Nanobody variants against a Yersinia UTRA domain

The surface this nanobody covers is a largely hydrophobic patch where helices meet the edge of a beta sheet. It belongs to a UTRA domain-containing protein from Yersinia alsatica. All structures and outcomes here are computed predictions, and nothing has been measured in a lab.

Target sequence: MVRSDPYALISDLIEKNYGVKSKEVRQTITAVGVSPKIAKVLGVEPGSPALRIVRRYVDHNGETFVMTISIHPADRYACSIVLRPQS

Starting nanobody: EVQLVESGGGLVQPGGSLRLSCAASGSLSNIIVMAWYRQAPGKGRELVAGIFSGGKTNYADSVKGRFTISRDNAKNTLYLQMNSLRPEDTAVYYCAFVDLPLGLVDLEKYWGQGTLVTVSS

In silico complex, binder last:
Amino acid sequence: MVRSDPYALISDLIEKNYGVKSKEVRQTITAVGVSPKIAKVLGVEPGSPALRIVRRYVDHNGETFVMTISIHPADRYACSIVLRPQS
Amino acid sequence: EVQLVESGGGLVQPGGSLRLSCAASGSLSNIIVMAWYRQAPGKGRELVAGIFSGGKTNYADSVKGRFTISRDNAKNTLYLQMNSLRPEDTAVYYCAFVDLPLGLVDLEKYWGQGTLVTVSS
Repeated sequence: MVRSDPYALISDLIEKNYGVKSKEVRQTITAVGVSPKIAKVLGVEPGSPALRIVRRYVDHNGETFVMTISIHPADRYACSIVLRPQS
Repeated sequence: EVQLVESGGGLVQPGGSLRLSCAASGSLSNIIVMAWYRQAPGKGRELVAGIFSGGKTNYADSVKGRFTISRDNAKNTLYLQMNSLRPEDTAVYYCAFVDLPLGLVDLEKYWGQGTLVTVSS
């Protein structure tokens, strides 16, 4: 299972290298079939299953300063979340 | 495959102006930030200015009020307008793009070759 926490890495890089701190990252994940154009880029079959992940990096003024759209073939990526009843 | 090419450097008198350009070619998917760095002789590379894909900018304190970063999204071109130049602005200026390639989880950082700015009387 691949660890899927790239938003933390991007936020950390932005803060340390460019001085902008993210208040939150808003993530939307949807299942899609890969379009023919994107399939060529990713080396997969058109229509194959993938996760489309949209991340919006929001600053302390409530403004989105970065937005990313990723397409991850389902056999190359999993989104894993650990939920703990107590910390 | 991604290439960044800077232009616009040169020799200029103190108080003068220059406009740097950085043209990007190749496939970029999710630009996070586009930035100008500089490296003076014998010193480390330092951030001058950055512009995020959402339009937010930041500047080093030493250039704030004198330099303006901007971009032309239609041409994938980054600019740096440098006004009121000082001898301490003398450096090789580099553009850098940070991208999240489609289908990957790791960021990619691309650098240009650099363009020399000399501020001297």

Numbering runs sequentially along each chain, with no antibody numbering scheme. Edits are always in the binder, and each variant is made from and compared with the best design so far, initially the starting nanobody.

What does F52S do, given that this CDR2 phenylalanine lies against the target's I14, Y18, V20, F65 and V66? Predicted affinity falls. Serine hydrogen bonds to the F65 backbone but gives up the ring's packing, and the binder's Y37 and N58 lose their hydrogen bonds to target Y18. A small polar group probably cannot fill this hydrophobic hollow.

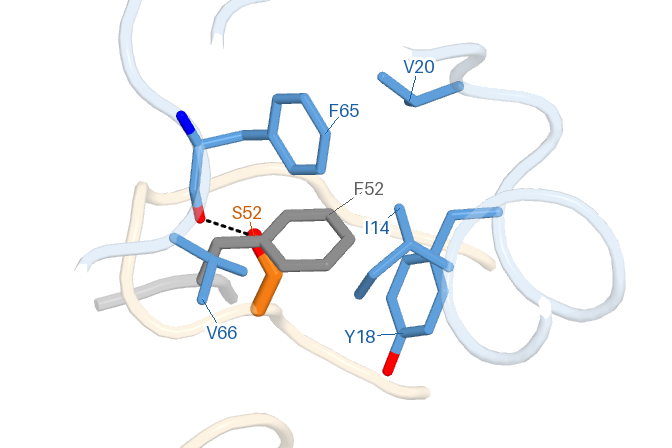
F52S beside target I14, Y18, V20, F65 and V66, with the old side chain gray, the new one orange and target residues blue. These views use one predicted model apiece and draw its polar contacts as dashes; only those that persist from model to model count as bonds in the text.

How does L107G fare, removing a CDR3 side chain that rests on the target's helical I10 and L13? The variant is predicted to bind far more weakly. No reliable pose emerges, so its contacts are unknown. Glycine may both uncover the helix and make the loop too flexible.

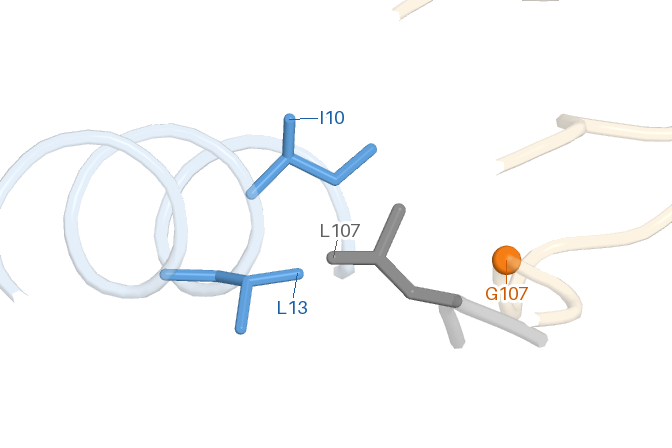
L107G with target I10 and L13.

What follows from N58I, where the CDR2 asparagine hydrogen bonds to the backbone of target Y18? Predicted affinity rises, and N58I is carried forward. Isoleucine packs against Y18 instead, suggesting that nonpolar contact with this tyrosine is worth more than the hydrogen bond.

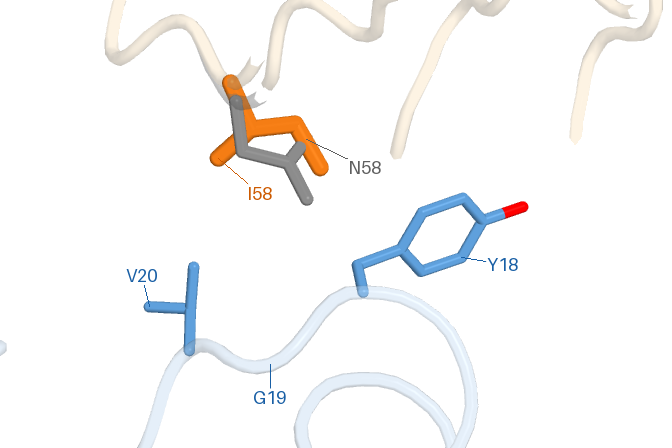
N58I near target Y18, G19 and V20.

What about F52G, which takes away the ring lying among target I14, Y18, V20, F65 and V66? This variant is predicted to bind more weakly. Glycine only grazes F65. The binder's S53 gains hydrogen bonds to the target strand, but its I32 leaves I14 and its Y37 loses the bond to Y18. As with serine, the missing hydrophobic bulk is the likely cause.

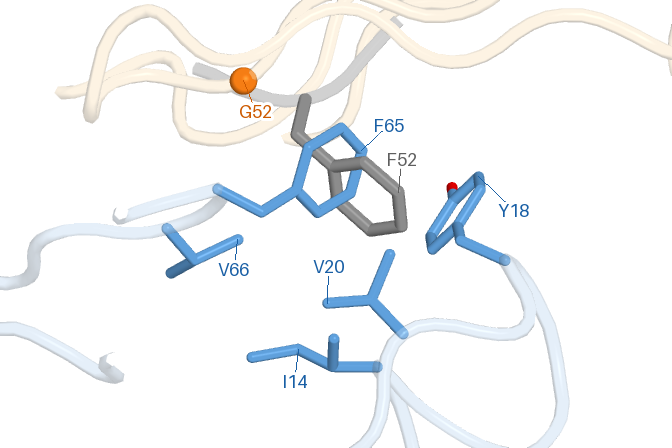
F52G with target I14, Y18, V20, F65 and V66.

How does K56Y/D106E compare, when K56 in CDR2 lies on target V20 and F65 and forms a salt bridge with D59, while D106 in CDR3 just brushes L9? Predicted affinity drops. Tyrosine keeps the packing but loses the salt bridge, and E106 makes no lasting contact. The lost charge pair may be responsible, though the two edits cannot be separated.

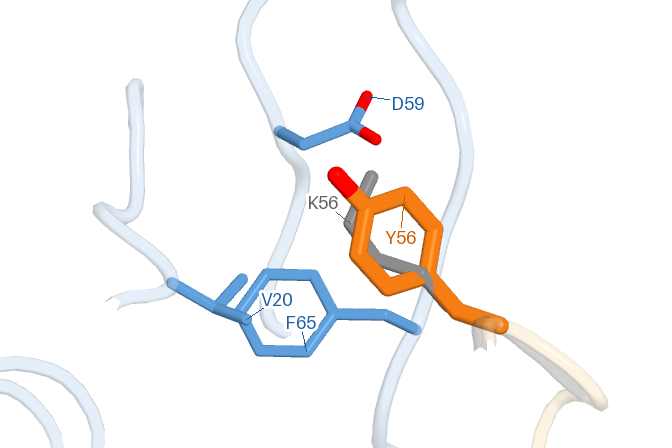
K56Y beside target V20, D59 and F65.

What happens with L102I, at a CDR3 leucine nestled against target I38, S70 and I71? Predicted binding stays about the same, so leucine remains. Isoleucine touches those residues, plus L42 and I69, only lightly. Broader but looser contact may come out even.

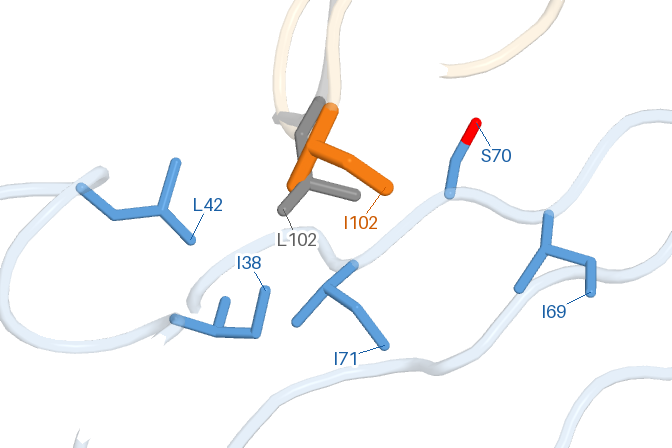
L102I among target I38, L42, I69, S70 and I71.

Does G55E matter, at a CDR2 glycine with no stable target contact? Predicted affinity is essentially unchanged, and the edit is not kept. Glutamate finds no steady partner either, which probably explains the indifference.

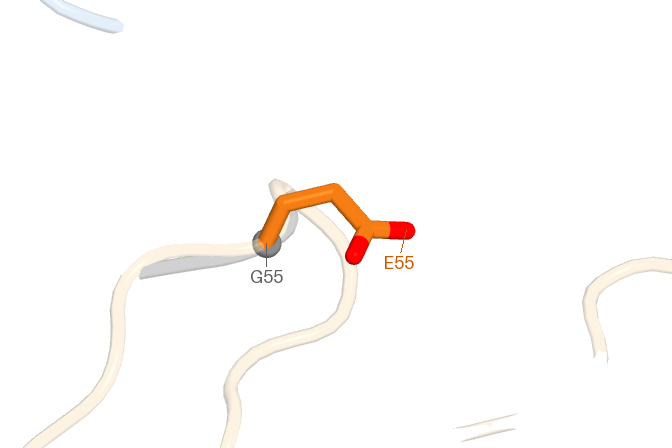
G55E, with no target residue near enough to draw.

What comes of K56F/L107F, replacing the lysine that meets target V20, F65 and D59 and the leucine on I10 and L13? Predicted affinity falls sharply. F56 retains only V20, while F107 sits on L9 and L13, and the binder's I32 and V98 pick up I10 and L13 respectively. The lost salt bridge, an awkward fit of the rings, or both could be to blame.

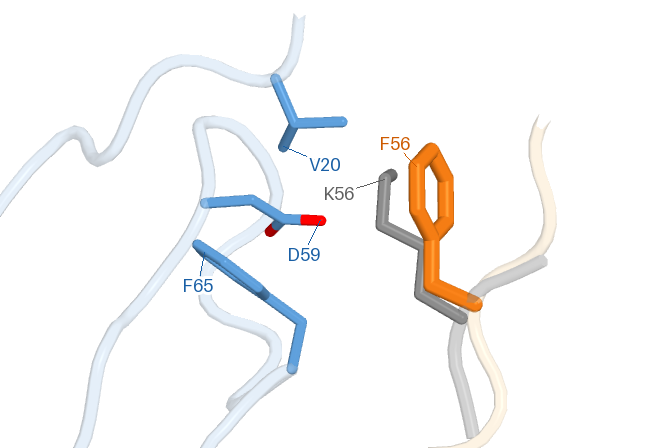
K56F with target V20, D59 and F65.

Where does N30W/L100E lead, when N30 in CDR1 touches target T68 and I69 and hydrogen bonds to the I69 backbone, and L100 in CDR3 rests on T68? Much weaker binding is predicted. Tryptophan packs along M67, T68 and I69 and bonds to the M67 backbone instead, while glutamate stays on T68. Contacts with target I14, Y18 and Y77 are lost elsewhere. The bulky ring may shift the binder, or the charge may be poorly accommodated.

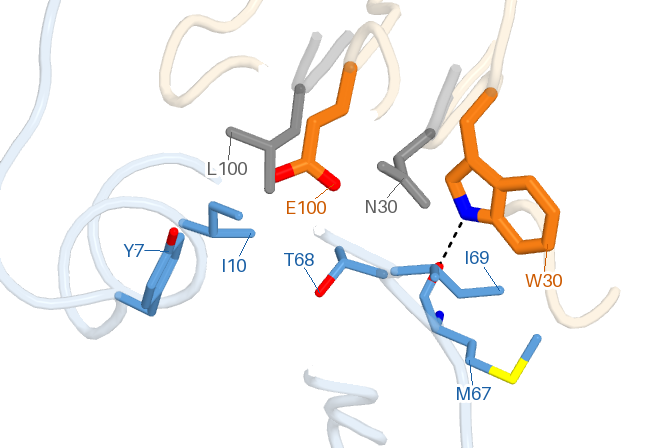
N30W/L100E near target Y7, I10, M67, T68 and I69.

What is the effect of G54L, where the CDR2 glycine shares a backbone hydrogen bond with target F65? The variant is predicted to bind more tightly and becomes the best design so far. Leucine preserves that bond and adds packing on T64, F65 and V66, apparently using strand surface that glycine leaves bare.

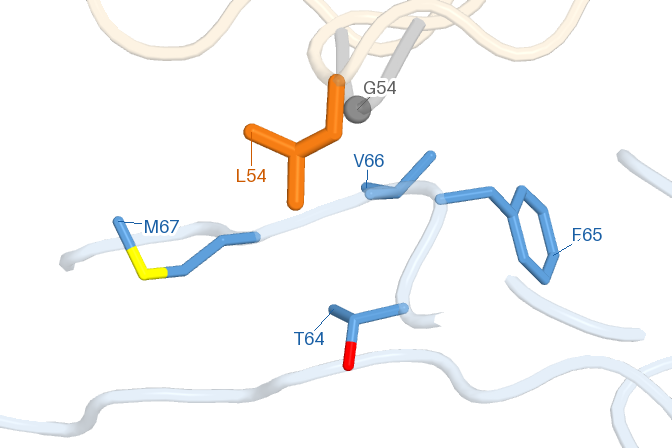
G54L beside target T64, F65, V66 and M67.

And L54I, exchanging that leucine on target T64, F65 and V66 for its isomer? Predicted affinity declines. The packing partners and backbone bond are the same, so the contacts do not explain it. Branching closer to the backbone may suit this loop less well.

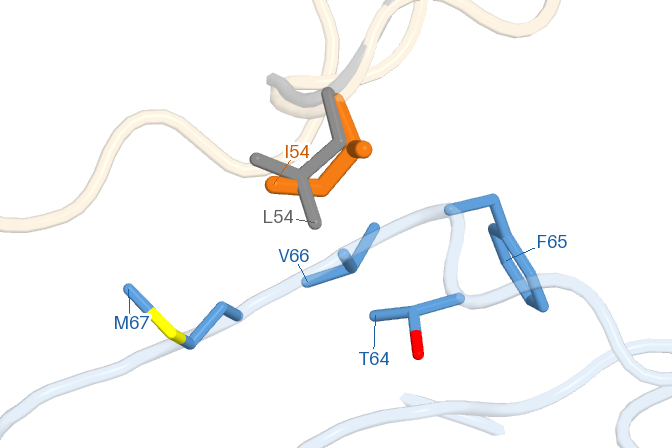
L54I with target T64, F65, V66 and M67.

How does I58L/L102F turn out, with I58 on target Y18 and L102 on I38, S70 and I71? It is predicted to bind more weakly. L58 still meets Y18, while F102 keeps I38 but trades S70 and I71 for I69. The ring may fit this site poorly, although the edit at 58 could contribute.

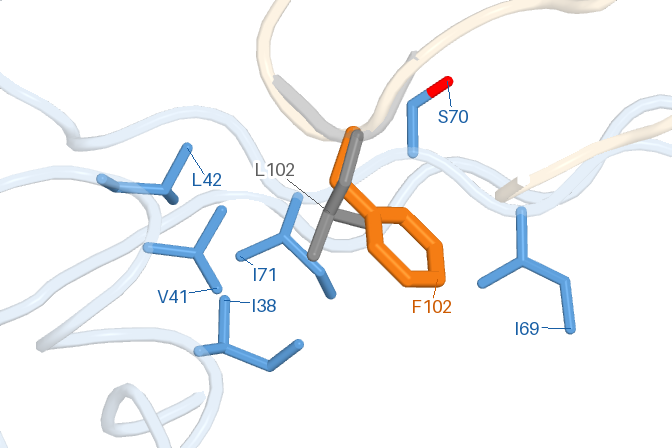
L102F among target I38, V41, L42, I69, S70 and I71.

What does L54N do, putting an amide in place of the leucine on target T64, F65 and V66? There is a large fall in predicted affinity. Asparagine keeps the backbone bond to F65 and adds one to the T64 backbone, but no longer packs on V66. Together with the isoleucine result, this suggests the site rewards both leucine's nonpolar character and its shape.

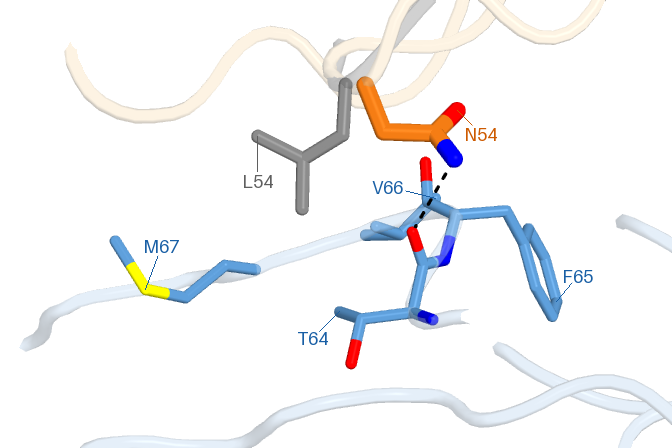
L54N beside target T64, F65, V66 and M67.

What results from K56N/L100S, changing the lysine on target V20, F65 and D59 and the leucine on T68? The pair is predicted to bind much more weakly. N56 stays on F65 and hydrogen bonds to E63, but loses V20 and the salt bridge. S100 merely skims I10, and the binder's L102 slips off S70. Either shortened side chain could account for the loss.

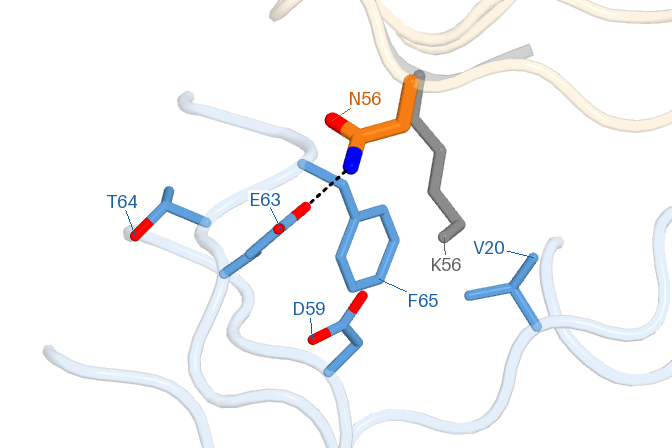
K56N near target V20, D59, E63, T64 and F65.

How does S53R/L100S fare, when S53 in CDR2 lightly touches target F65, V66 and M67 and L100 lies on T68? Predicted affinity drops steeply, and no dependable pose is found. Arginine may crowd the strand, but L100S appears in both this variant and the previous one and is also a suspect.

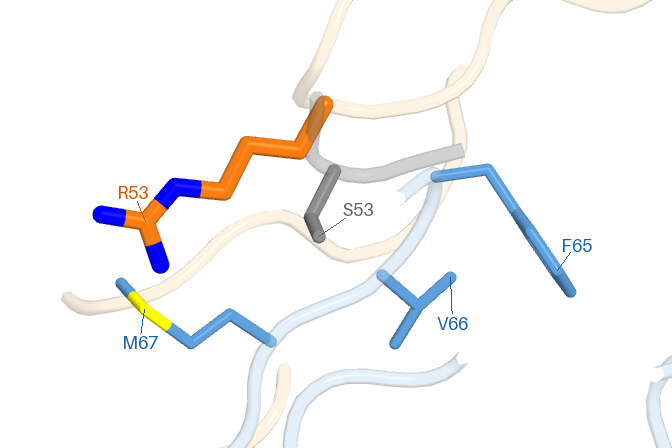
S53R with target F65, V66 and M67.

What about S53N/L107P, altering the serine that brushes target F65, V66 and M67 and the leucine on I10 and L13? Tighter binding is predicted, and both edits are kept. N53 packs on V66 and hydrogen bonds to the M67 backbone. Proline maintains contact with I10 and L13, while the binder's I32 and L100 gain I10 and its V98 gains L13. A better-secured strand edge and a stiffer CDR3 are both plausible reasons, and neither edit is tested alone.

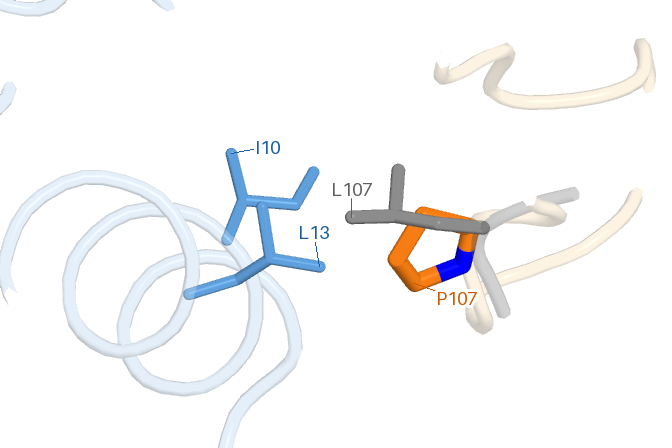
L107P beside target I10 and L13.

The best design overall carries S53N/G54L/N58I/L107P. It has a confidently modelled interface and is predicted to bind far more tightly than the starting nanobody.

Final nanobody: EVQLVESGGGLVQPGGSLRLSCAASGSLSNIIVMAWYRQAPGKGRELVAGIFNLGKTIYADSVKGRFTISRDNAKNTLYLQMNSLRPEDTAVYYCAFVDLPLGLVDPEKYWGQGTLVTVSS

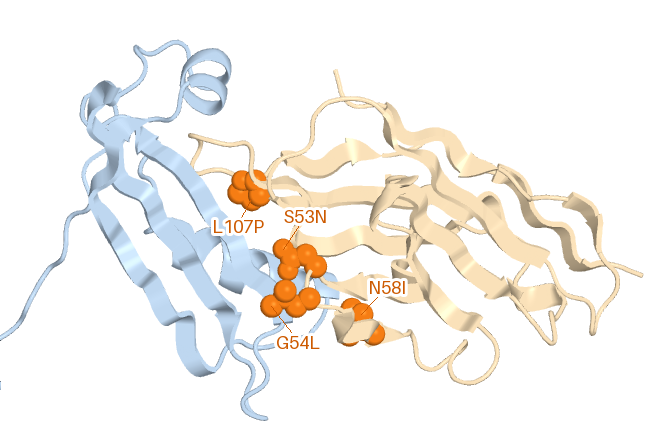
The whole final complex, with the target pale blue, the binder pale orange and side chains that differ from the start as orange spheres.

For this target, the predictions favor well-fitted hydrophobic side chains alongside hydrogen bonds to the exposed strand backbone. In CDR2, they favor a large nonpolar residue like F52 between the target's helix and strand, leucine at 54 along T64 to M67, and isoleucine at 58 on Y18. In CDR3, leucine or isoleucine suits 102 near target I38, and 107 does well with leucine or, together with N53, proline against I10 and L13. Binder position 55 tolerates glutamate without benefit.

Evidence from paired edits is less certain, but it favors keeping K56 near target D59 and E63, L100 on I10 and T68, and asparagines at 30 and 53 that bond to the strand. The predictions argue against shrinking 52, placing glycine at 107, or using isoleucine or asparagine at 54, and more tentatively against aromatic rings at 30, 56, 102 and 107. A new hydrogen bond is not predicted to make up for lost hydrophobic packing at either 52 or 54.